# Nanobody mutations at the interface with protein turtle homolog B

The target was an Ig-like domain of human protein turtle homolog B.

Target sequence: PTFTETPPQYIEAKEGGSITMTCTAFGNPKPIVTWLKEGTLLGASGKYQVSDGSLTVTSVSREDRGAYTCRAYSIQGEAVHTTHLLVQ

Starting nanobody, numbered sequentially along the chain: QVQLVESGGGLVQAGGSLRLSCAASGSIDLILWEGWYRQAPGKERELVAAINLVRGTTYYADSVKGRFTISRDNAKNTVYLQMNSLKPEDTAVYYCAAVLLLAPGPYWGQGTQVTVSS

Modelled complex:
Amino acid sequence: PTFTETPPQYIEAKEGGSITMTCTAFGNPKPIVTWLKEGTLLGASGKYQVSDGSLTVTSVSREDRGAYTCRAYSIQGEAVHTTHLLVQ
Amino acid sequence: QVQLVESGGGLVQAGGSLRLSCAASGSIDLILWEGWYRQAPGKERELVAAINLVRGTTYYADSVKGRFTISRDNAKNTVYLQMNSLKPEDTAVYYCAAVLLLAPGPYWGQGTQVTVSS
Repeated sequence: PTFTETPPQYIEAKEGGSITMTCTAFGNPKPIVTWLKEGTLLGASGKYQVSDGSLTVTSVSREDRGAYTCRAYSIQGEAVHTTHLLVQ
Repeated sequence: QVQLVESGGGLVQAGGSLRLSCAASGSIDLILWEGWYRQAPGKERELVAAINLVRGTTYYADSVKGRFTISRDNAKNTVYLQMNSLKPEDTAVYYCAAVLLLAPGPYWGQGTQVTVSS
């Protein structure tokens, strides 16, 4: 699989706000996209909304800063992209 | 770190059927994709069918659509390839493959020979 859309290397969000990062993956068969923070898989929760390659971090705090990685998987391989979240 | 063991290959007459099995063991809870590849003598390995374990959706190569069916028994951690209306051009070594969360590349089985005689 390959990415056709990825977030910038660095993104900023204001404390208390929300930020959405999007990885769009292409391939045949259609890949699955997952998100990780600092190597830890992220699931749907009150803090994170995960849907079709998009990750939304809600109620951003300084603890949310760091490296966020999207990974795309298909039977034919994988792709990865890392974005760093800066909090103002 | 999964092990994949194929079975069910053999010799069959054209028009016949075979069912291949691929049993997975090890870190099976991390499997996101399973599928079947085949390689005929002198040809490159090609994807035949795949199943997405997250959504259960399937993929088939054009050459096998309508004849082959991929399915999975979650209780046995086993994926199947039901091959119907077999043709001599289906003759190949069939390989099971799995893709795992957070692991590079596919894991492969050892392969099982399928031979279709006319």

All structures and outcomes here were computed predictions, and none was measured in an assay.

## The CDR loops around target Pro29 and Ile75

Mutant 1 combined Tyr59Phe, Ala97Phe and Gly105Arg, and was predicted to bind far worse than the starting nanobody, which remained the working design. Binder Tyr59 had rested against target Asn28 and Pro29, Ala97 had grazed target Ile75, and Gly105 had no consistent partner. The mutant could not be placed reliably, so the cause stayed unresolved.

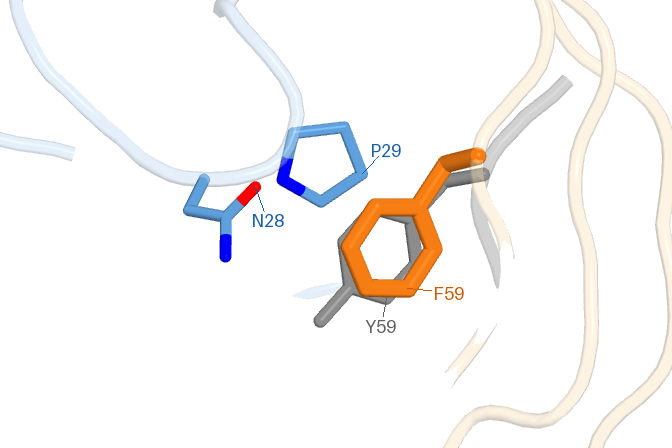
Tyr59Phe beside target Asn28 and Pro29, with the old side chain gray, the new one orange and target residues blue. Only one of the repeated predictions is pictured each time, with dashes for its possible hydrogen bonds; the text follows the consensus of the predictions, so the two can differ.

Mutant 2, with Leu32Val, Trp33Asp and Pro104Phe, seemed to leave predicted affinity far lower and was dropped. No dependable complex emerged. Binder Trp33 had covered target Pro29, Ile32, Tyr73, Ser74 and Ile75 and hydrogen-bonded to the Tyr73 backbone. A small, charged aspartate probably could not replace that ring, though shortening binder Leu32 beside target Tyr73 may also have hurt.

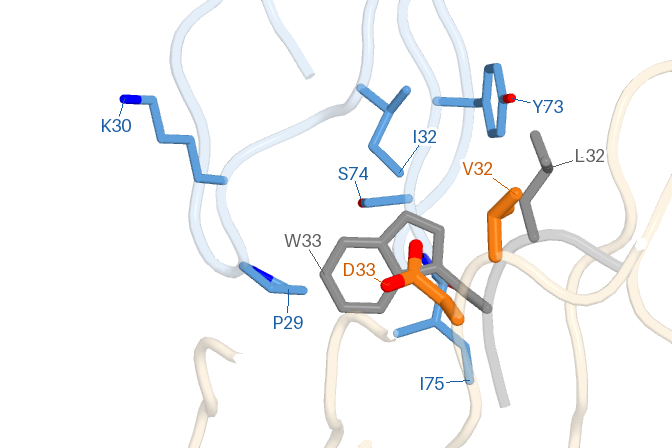
Trp33Asp and Leu32Val among target Pro29, Ile32, Tyr73 and Ile75.

Predicted affinity for mutant 3, carrying Gly35Ile, Tyr59Gln and Ala103Ile, fell steeply, and it was set aside. Binder Gly35 and Ala103 had only skimmed target Ile75 and Glu78, respectively. Added bulk there or loss of the Tyr59 ring might have been responsible, but the binding position was too uncertain to tell.

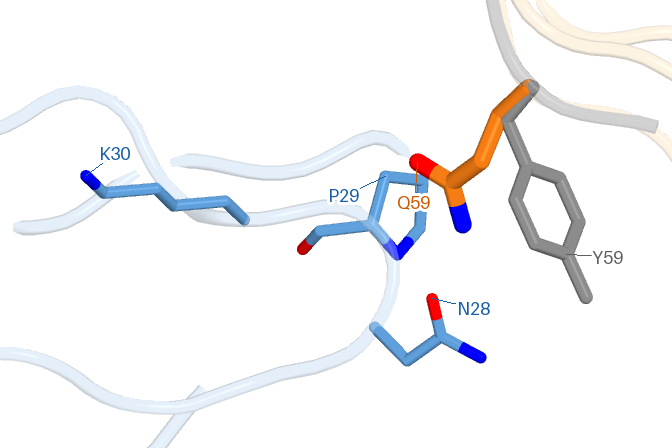
Tyr59Gln overlaid on the earlier design's pose, near target Asn28, Pro29 and Lys30.

## CDR2 near target Asp52

Next to the working design, mutant 4, Arg55Asp, was predicted to bind better, and it was carried forward. Binder Arg55 had brushed target Asp52, whereas the aspartate had no lasting contact. These contacts did not explain the gain, especially as arginine would ordinarily suit an acidic neighbour.

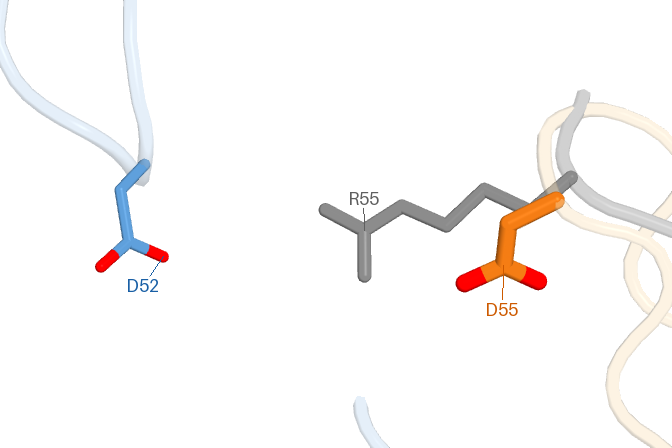
Arg55Asp near target Asp52.

## CDR3 along the target's strands

According to the model, Leu101Val in mutant 5 decreased binding, so leucine stayed. Binder Leu101 had reached target Thr34, Leu41 and Tyr73, while valine missed Thr34. The shorter side chain probably covered this largely nonpolar patch less fully.

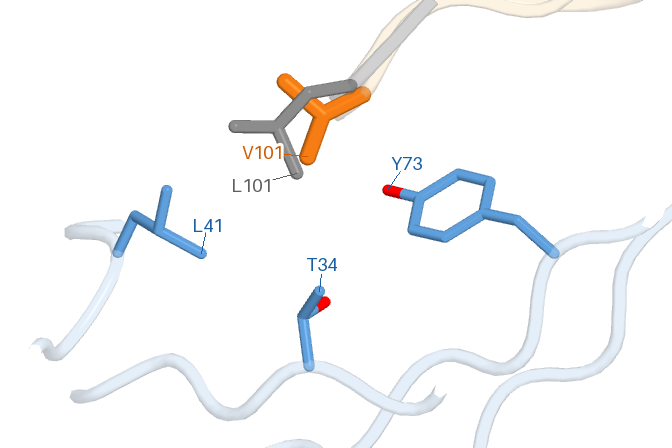
Leu101Val beside target Thr34, Leu41 and Tyr73.

For mutant 6, with Thr57Ser and Pro104Ser, the modelled interface bound better, and both mutations joined the working design. Neither residue at binder position 57 engaged the target consistently, and nor had Pro104. Ser104 hydrogen-bonded to target Glu78, and the backbone of binder Ala103 gained a hydrogen bond to target Arg71. Trading rigid proline for a small hydroxyl side chain plausibly allowed both, although it was not tested alone.

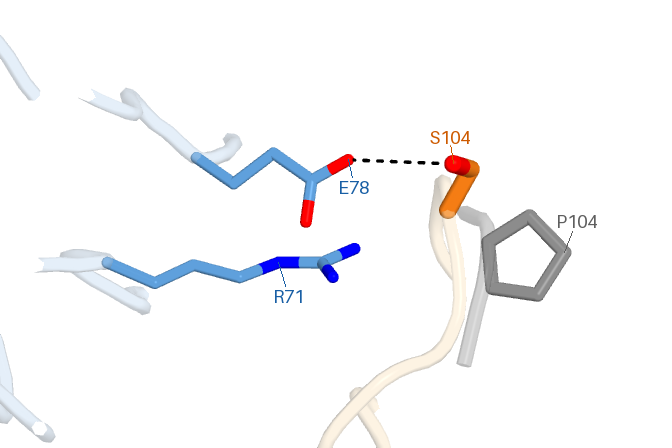
Pro104Ser beside target Arg71 and Glu78.

Ile28Thr, Ala97Leu and Ala103Val in mutant 7 appeared to leave computed affinity higher, and all were kept. Binder Leu97 settled against target Ile75, which alanine had scarcely reached. Val103 preserved the backbone bond to target Arg71, and position 28 still had no steady partner. Fuller hydrophobic packing was a reasonable explanation, but the individual contributions were not separated.

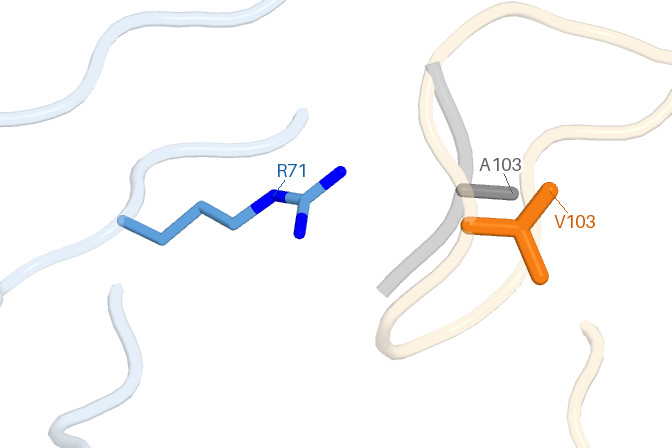
Ala103Val beside target Arg71.

Predicted affinity for mutant 8, pairing Leu100Phe with Leu101Phe, went down sharply, so both leucines stayed. Binder position 100 remained at the fringe of target Tyr73. Phe101 added target Thr34 to its contacts with Leu41 and Tyr73, but binder Val103 lost its backbone bond to target Arg71. The larger rings may have shifted the loop.

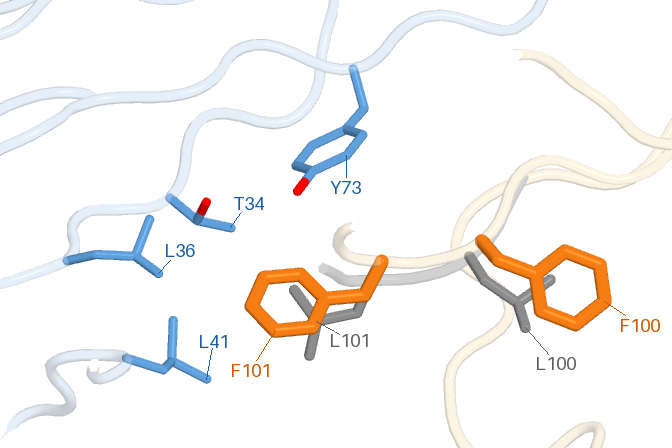
Leu101Phe and Leu100Phe near target Thr34, Leu36, Leu41 and Tyr73.

Compared with the working design, mutant 9 (Asn52Ser, Leu97Gln and Leu102Phe) was expected to bind far worse and was discarded. Binder Asn52, Leu97 and Leu102 had lain against target Ile32, Ile75 and Leu36, respectively. A polar glutamine beside Ile75 was one possible liability, but there was no trustworthy structure to check.

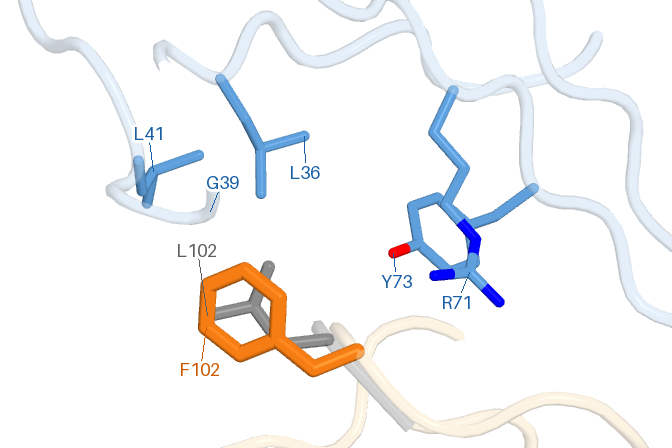
Leu102Phe near target Leu36, Leu41, Arg71 and Tyr73.

In the model, mutant 10's Leu97Gly, Ser104Ile and Gly105Glu greatly decreased binding, and none was kept. Its placement was uncertain. Glycine removed the side chain that had met target Ile75, and isoleucine lacked the hydroxyl that had bonded to target Glu78. The new glutamate might also have repelled Glu78, which binder Gly105 had grazed.

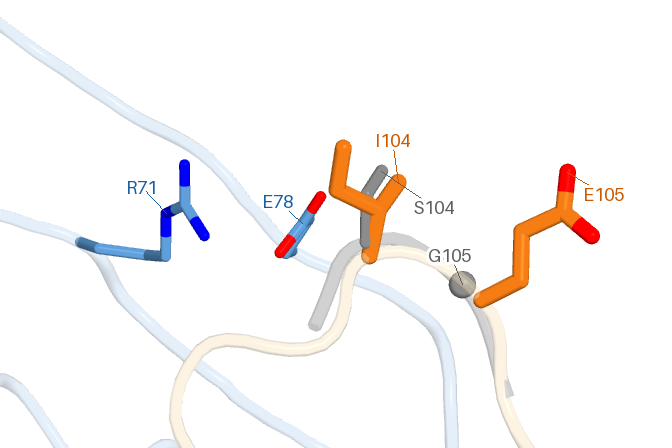
Ser104Ile and Gly105Glu near target Arg71 and Glu78.

## CDR1 and CDR2 around target Ile32

For mutant 11, with Trp33Ile and Tyr59Asn, the predicted interface was far weaker, and the working design stood. Binder Ile33 still met target Ile32, Ser74 and Ile75 but lost Pro29 and Tyr73, including the backbone hydrogen bond. Asn59 held target Pro29 without Asn28, and binder Leu47 left target Gln76. The smaller side chains apparently could not span the surface that the aromatic rings had covered.

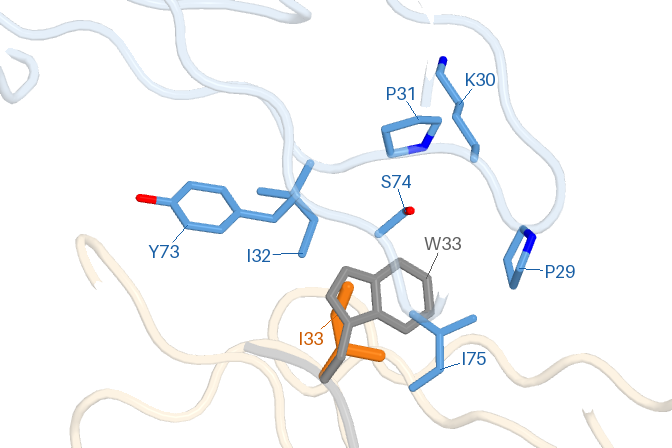
Trp33Ile among target Pro29, Ile32, Tyr73, Ser74 and Ile75.

Leu32Asp, Asn52Gly and Leu97Tyr in mutant 12 seemed to leave modelled affinity much lower and were rejected. With no reliable complex, the reasons were conjectural. Aspartate put a charge where leucine had met target Tyr73, glycine removed the side chain beside target Ile32, and tyrosine may have crowded target Ile75.

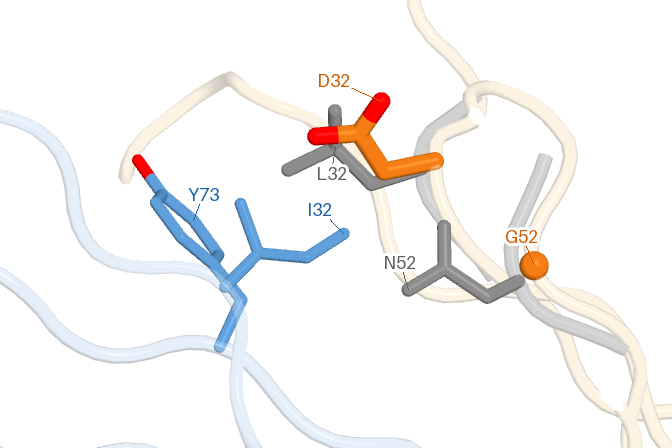
Leu32Asp and Asn52Gly overlaid on the earlier design's pose, near target Ile32 and Tyr73.

## CDR3 beside target Arg71 and Glu78

Predicted affinity for mutant 13, Ser104Thr, stayed about the same, and serine was retained. Binder Ser104 had hydrogen-bonded to target Glu78, while threonine bonded to target Arg71 instead. The exchange suggested that a small hydroxyl side chain could serve either charged neighbour.

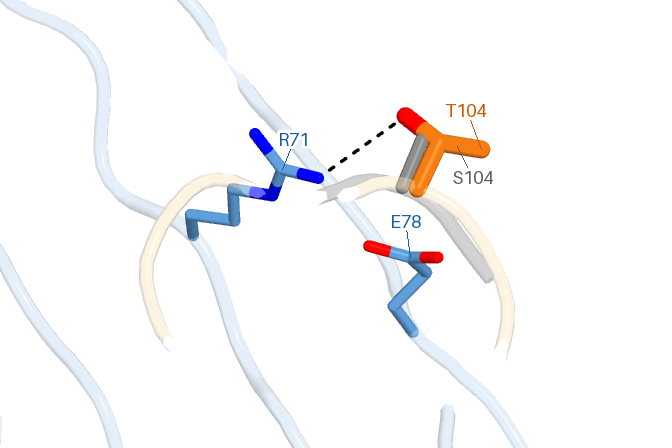
Ser104Thr beside target Arg71 and Glu78.

Against the working design, mutant 14 (Leu97Ile and Ser104Pro) was computed to bind worse and was not adopted. Binder Ile97 still met target Ile75. Proline, however, only brushed target Glu78, and the bond from binder Val103 to target Arg71 disappeared. This reversed the contact gains of mutant 6 and pointed to position 104, without excluding a cost from isoleucine.

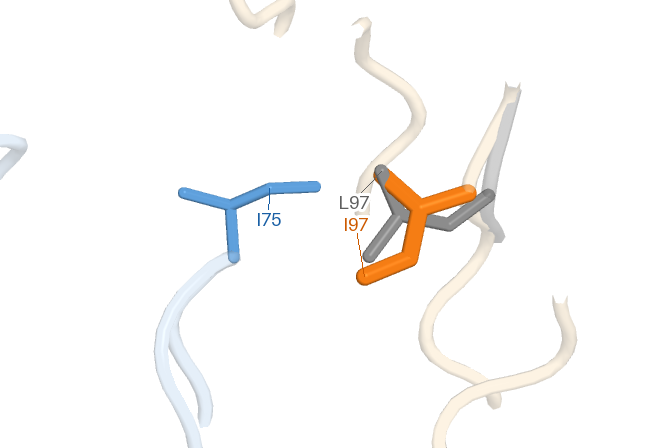
Leu97Ile beside target Ile75.

The model indicated that Leu100Asn and Ser104Arg in mutant 15 strongly decreased binding, so neither was retained. No convincing bound arrangement appeared. Arginine might have been too long for the serine's site or repelled by target Arg71. Binder Leu100, though only marginally in contact with target Tyr73, might have supported the loop.

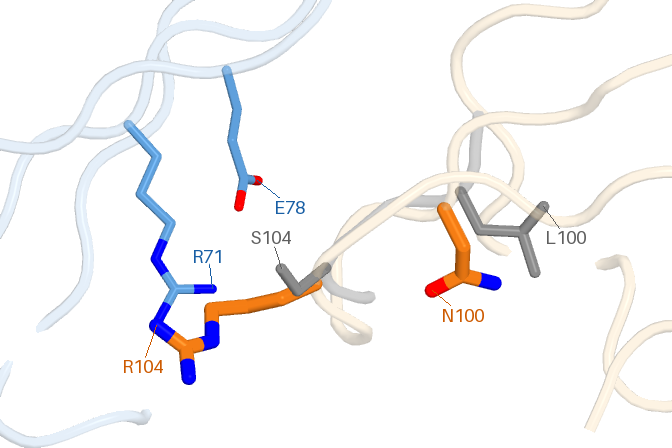
Ser104Arg and Leu100Asn near target Arg71 and Glu78.

For mutant 16, with Leu32Ile, Leu102Phe and Ser104Val, the modelled interface bound far worse, leaving the working design unchanged. Binder Ile32 gained contact with target Ile32, and Phe102 with target Leu41. Yet binder Leu101 lost Leu41, Val104 could not hydrogen-bond to target Glu78, and Val103 lost its bond to target Arg71. The added packing seemingly did not compensate.

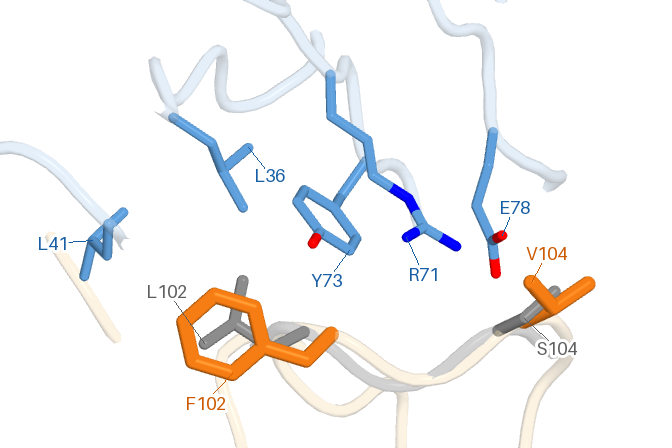
Leu102Phe and Ser104Val near target Leu36, Leu41, Arg71, Tyr73 and Glu78.

## The surfaces around target Ile75 and Tyr73

Gly35Ile and Leu97Ile in mutant 17 appeared to leave predicted affinity far lower and were dropped. Binder Ile35 pressed against target Ile75, which glycine had hardly touched, while Ile97 and Ala50 lost hold of it. Binder Trp33 also stopped packing against target Tyr73, and Leu47 against target Gln76. Since Ile97 had reached Ile75 in mutant 14, bulk at position 35 probably wedged the surfaces apart.

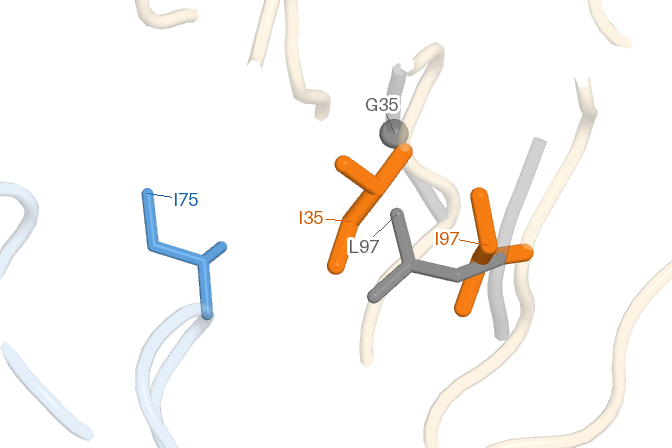
Gly35Ile and Leu97Ile around target Ile75.

Predicted affinity for mutant 18, Leu101Glu, went down, and leucine was kept. Glutamate still touched target Leu41 but lost Tyr73, and the backbone bond from binder Val103 to target Arg71 broke. A carboxylate probably suited this nonpolar patch poorly.

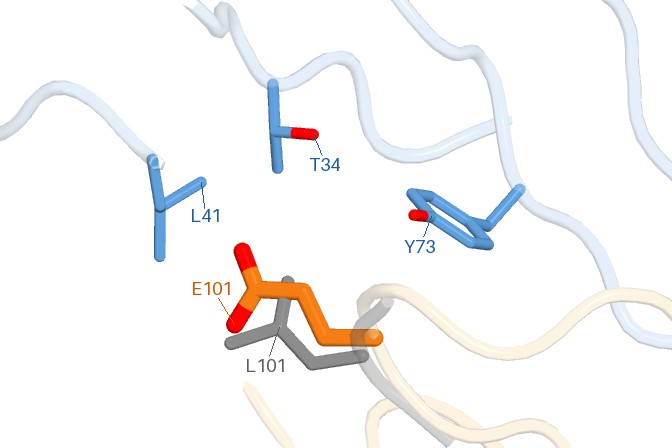
Leu101Glu beside target Thr34, Leu41 and Tyr73.

## The whole interface

The best design overall was mutant 7, which carried Ile28Thr, Arg55Asp, Thr57Ser, Ala97Leu, Ala103Val and Pro104Ser. It was predicted to bind far better than the starting nanobody, with a confidently modelled interface.

Final sequence: QVQLVESGGGLVQAGGSLRLSCAASGSTDLILWEGWYRQAPGKERELVAAINLVDGSTYYADSVKGRFTISRDNAKNTVYLQMNSLKPEDTAVYYCLAVLLLVSGPYWGQGTQVTVSS

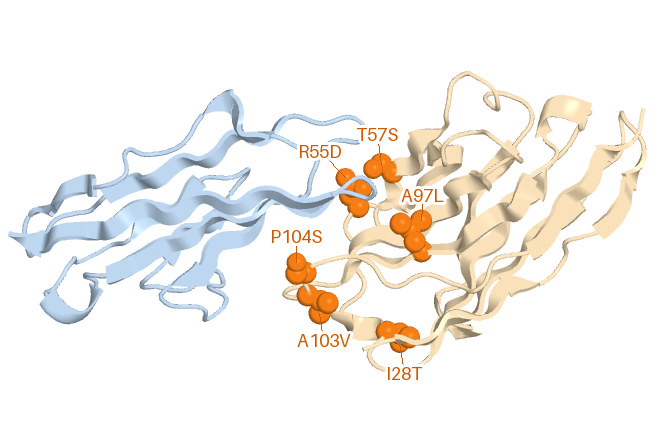
The final complex, with the target pale blue, the binder pale orange and side chains that differ from the start as orange spheres.

The predictions favored close, mostly hydrophobic cover over target Tyr73 and Ile75. Binder Trp33 and Val99 spanned both, Leu32 met Tyr73, and Leu47, Ala50 and Leu97 surrounded Ile75, whose backbone bonded to binder Tyr37. Alongside them, binder Tyr59 covered target Asn28 and Pro29, while binder Asn52 and Val54 met target Ile32.

In CDR3, the predictions favored leucines at 101 and 102, against target Leu41, Tyr73 and Leu36. They also favored a loop shape that let the backbones of binder residues 102 and 103 bond to target Tyr73 and Arg71, with serine or threonine at 104. At binder position 55, aspartate was preferred to arginine for no evident structural reason.

The predictions disfavored shortening binder Leu101 or making it acidic. On the less direct evidence of combined mutations, they also disfavored bulk at Gly35, smaller replacements for Trp33 and Tyr59, phenylalanines at 100 to 102, and loss of Leu97 or the hydroxyl at 104. New packing did not pay when it came at the cost of established contacts.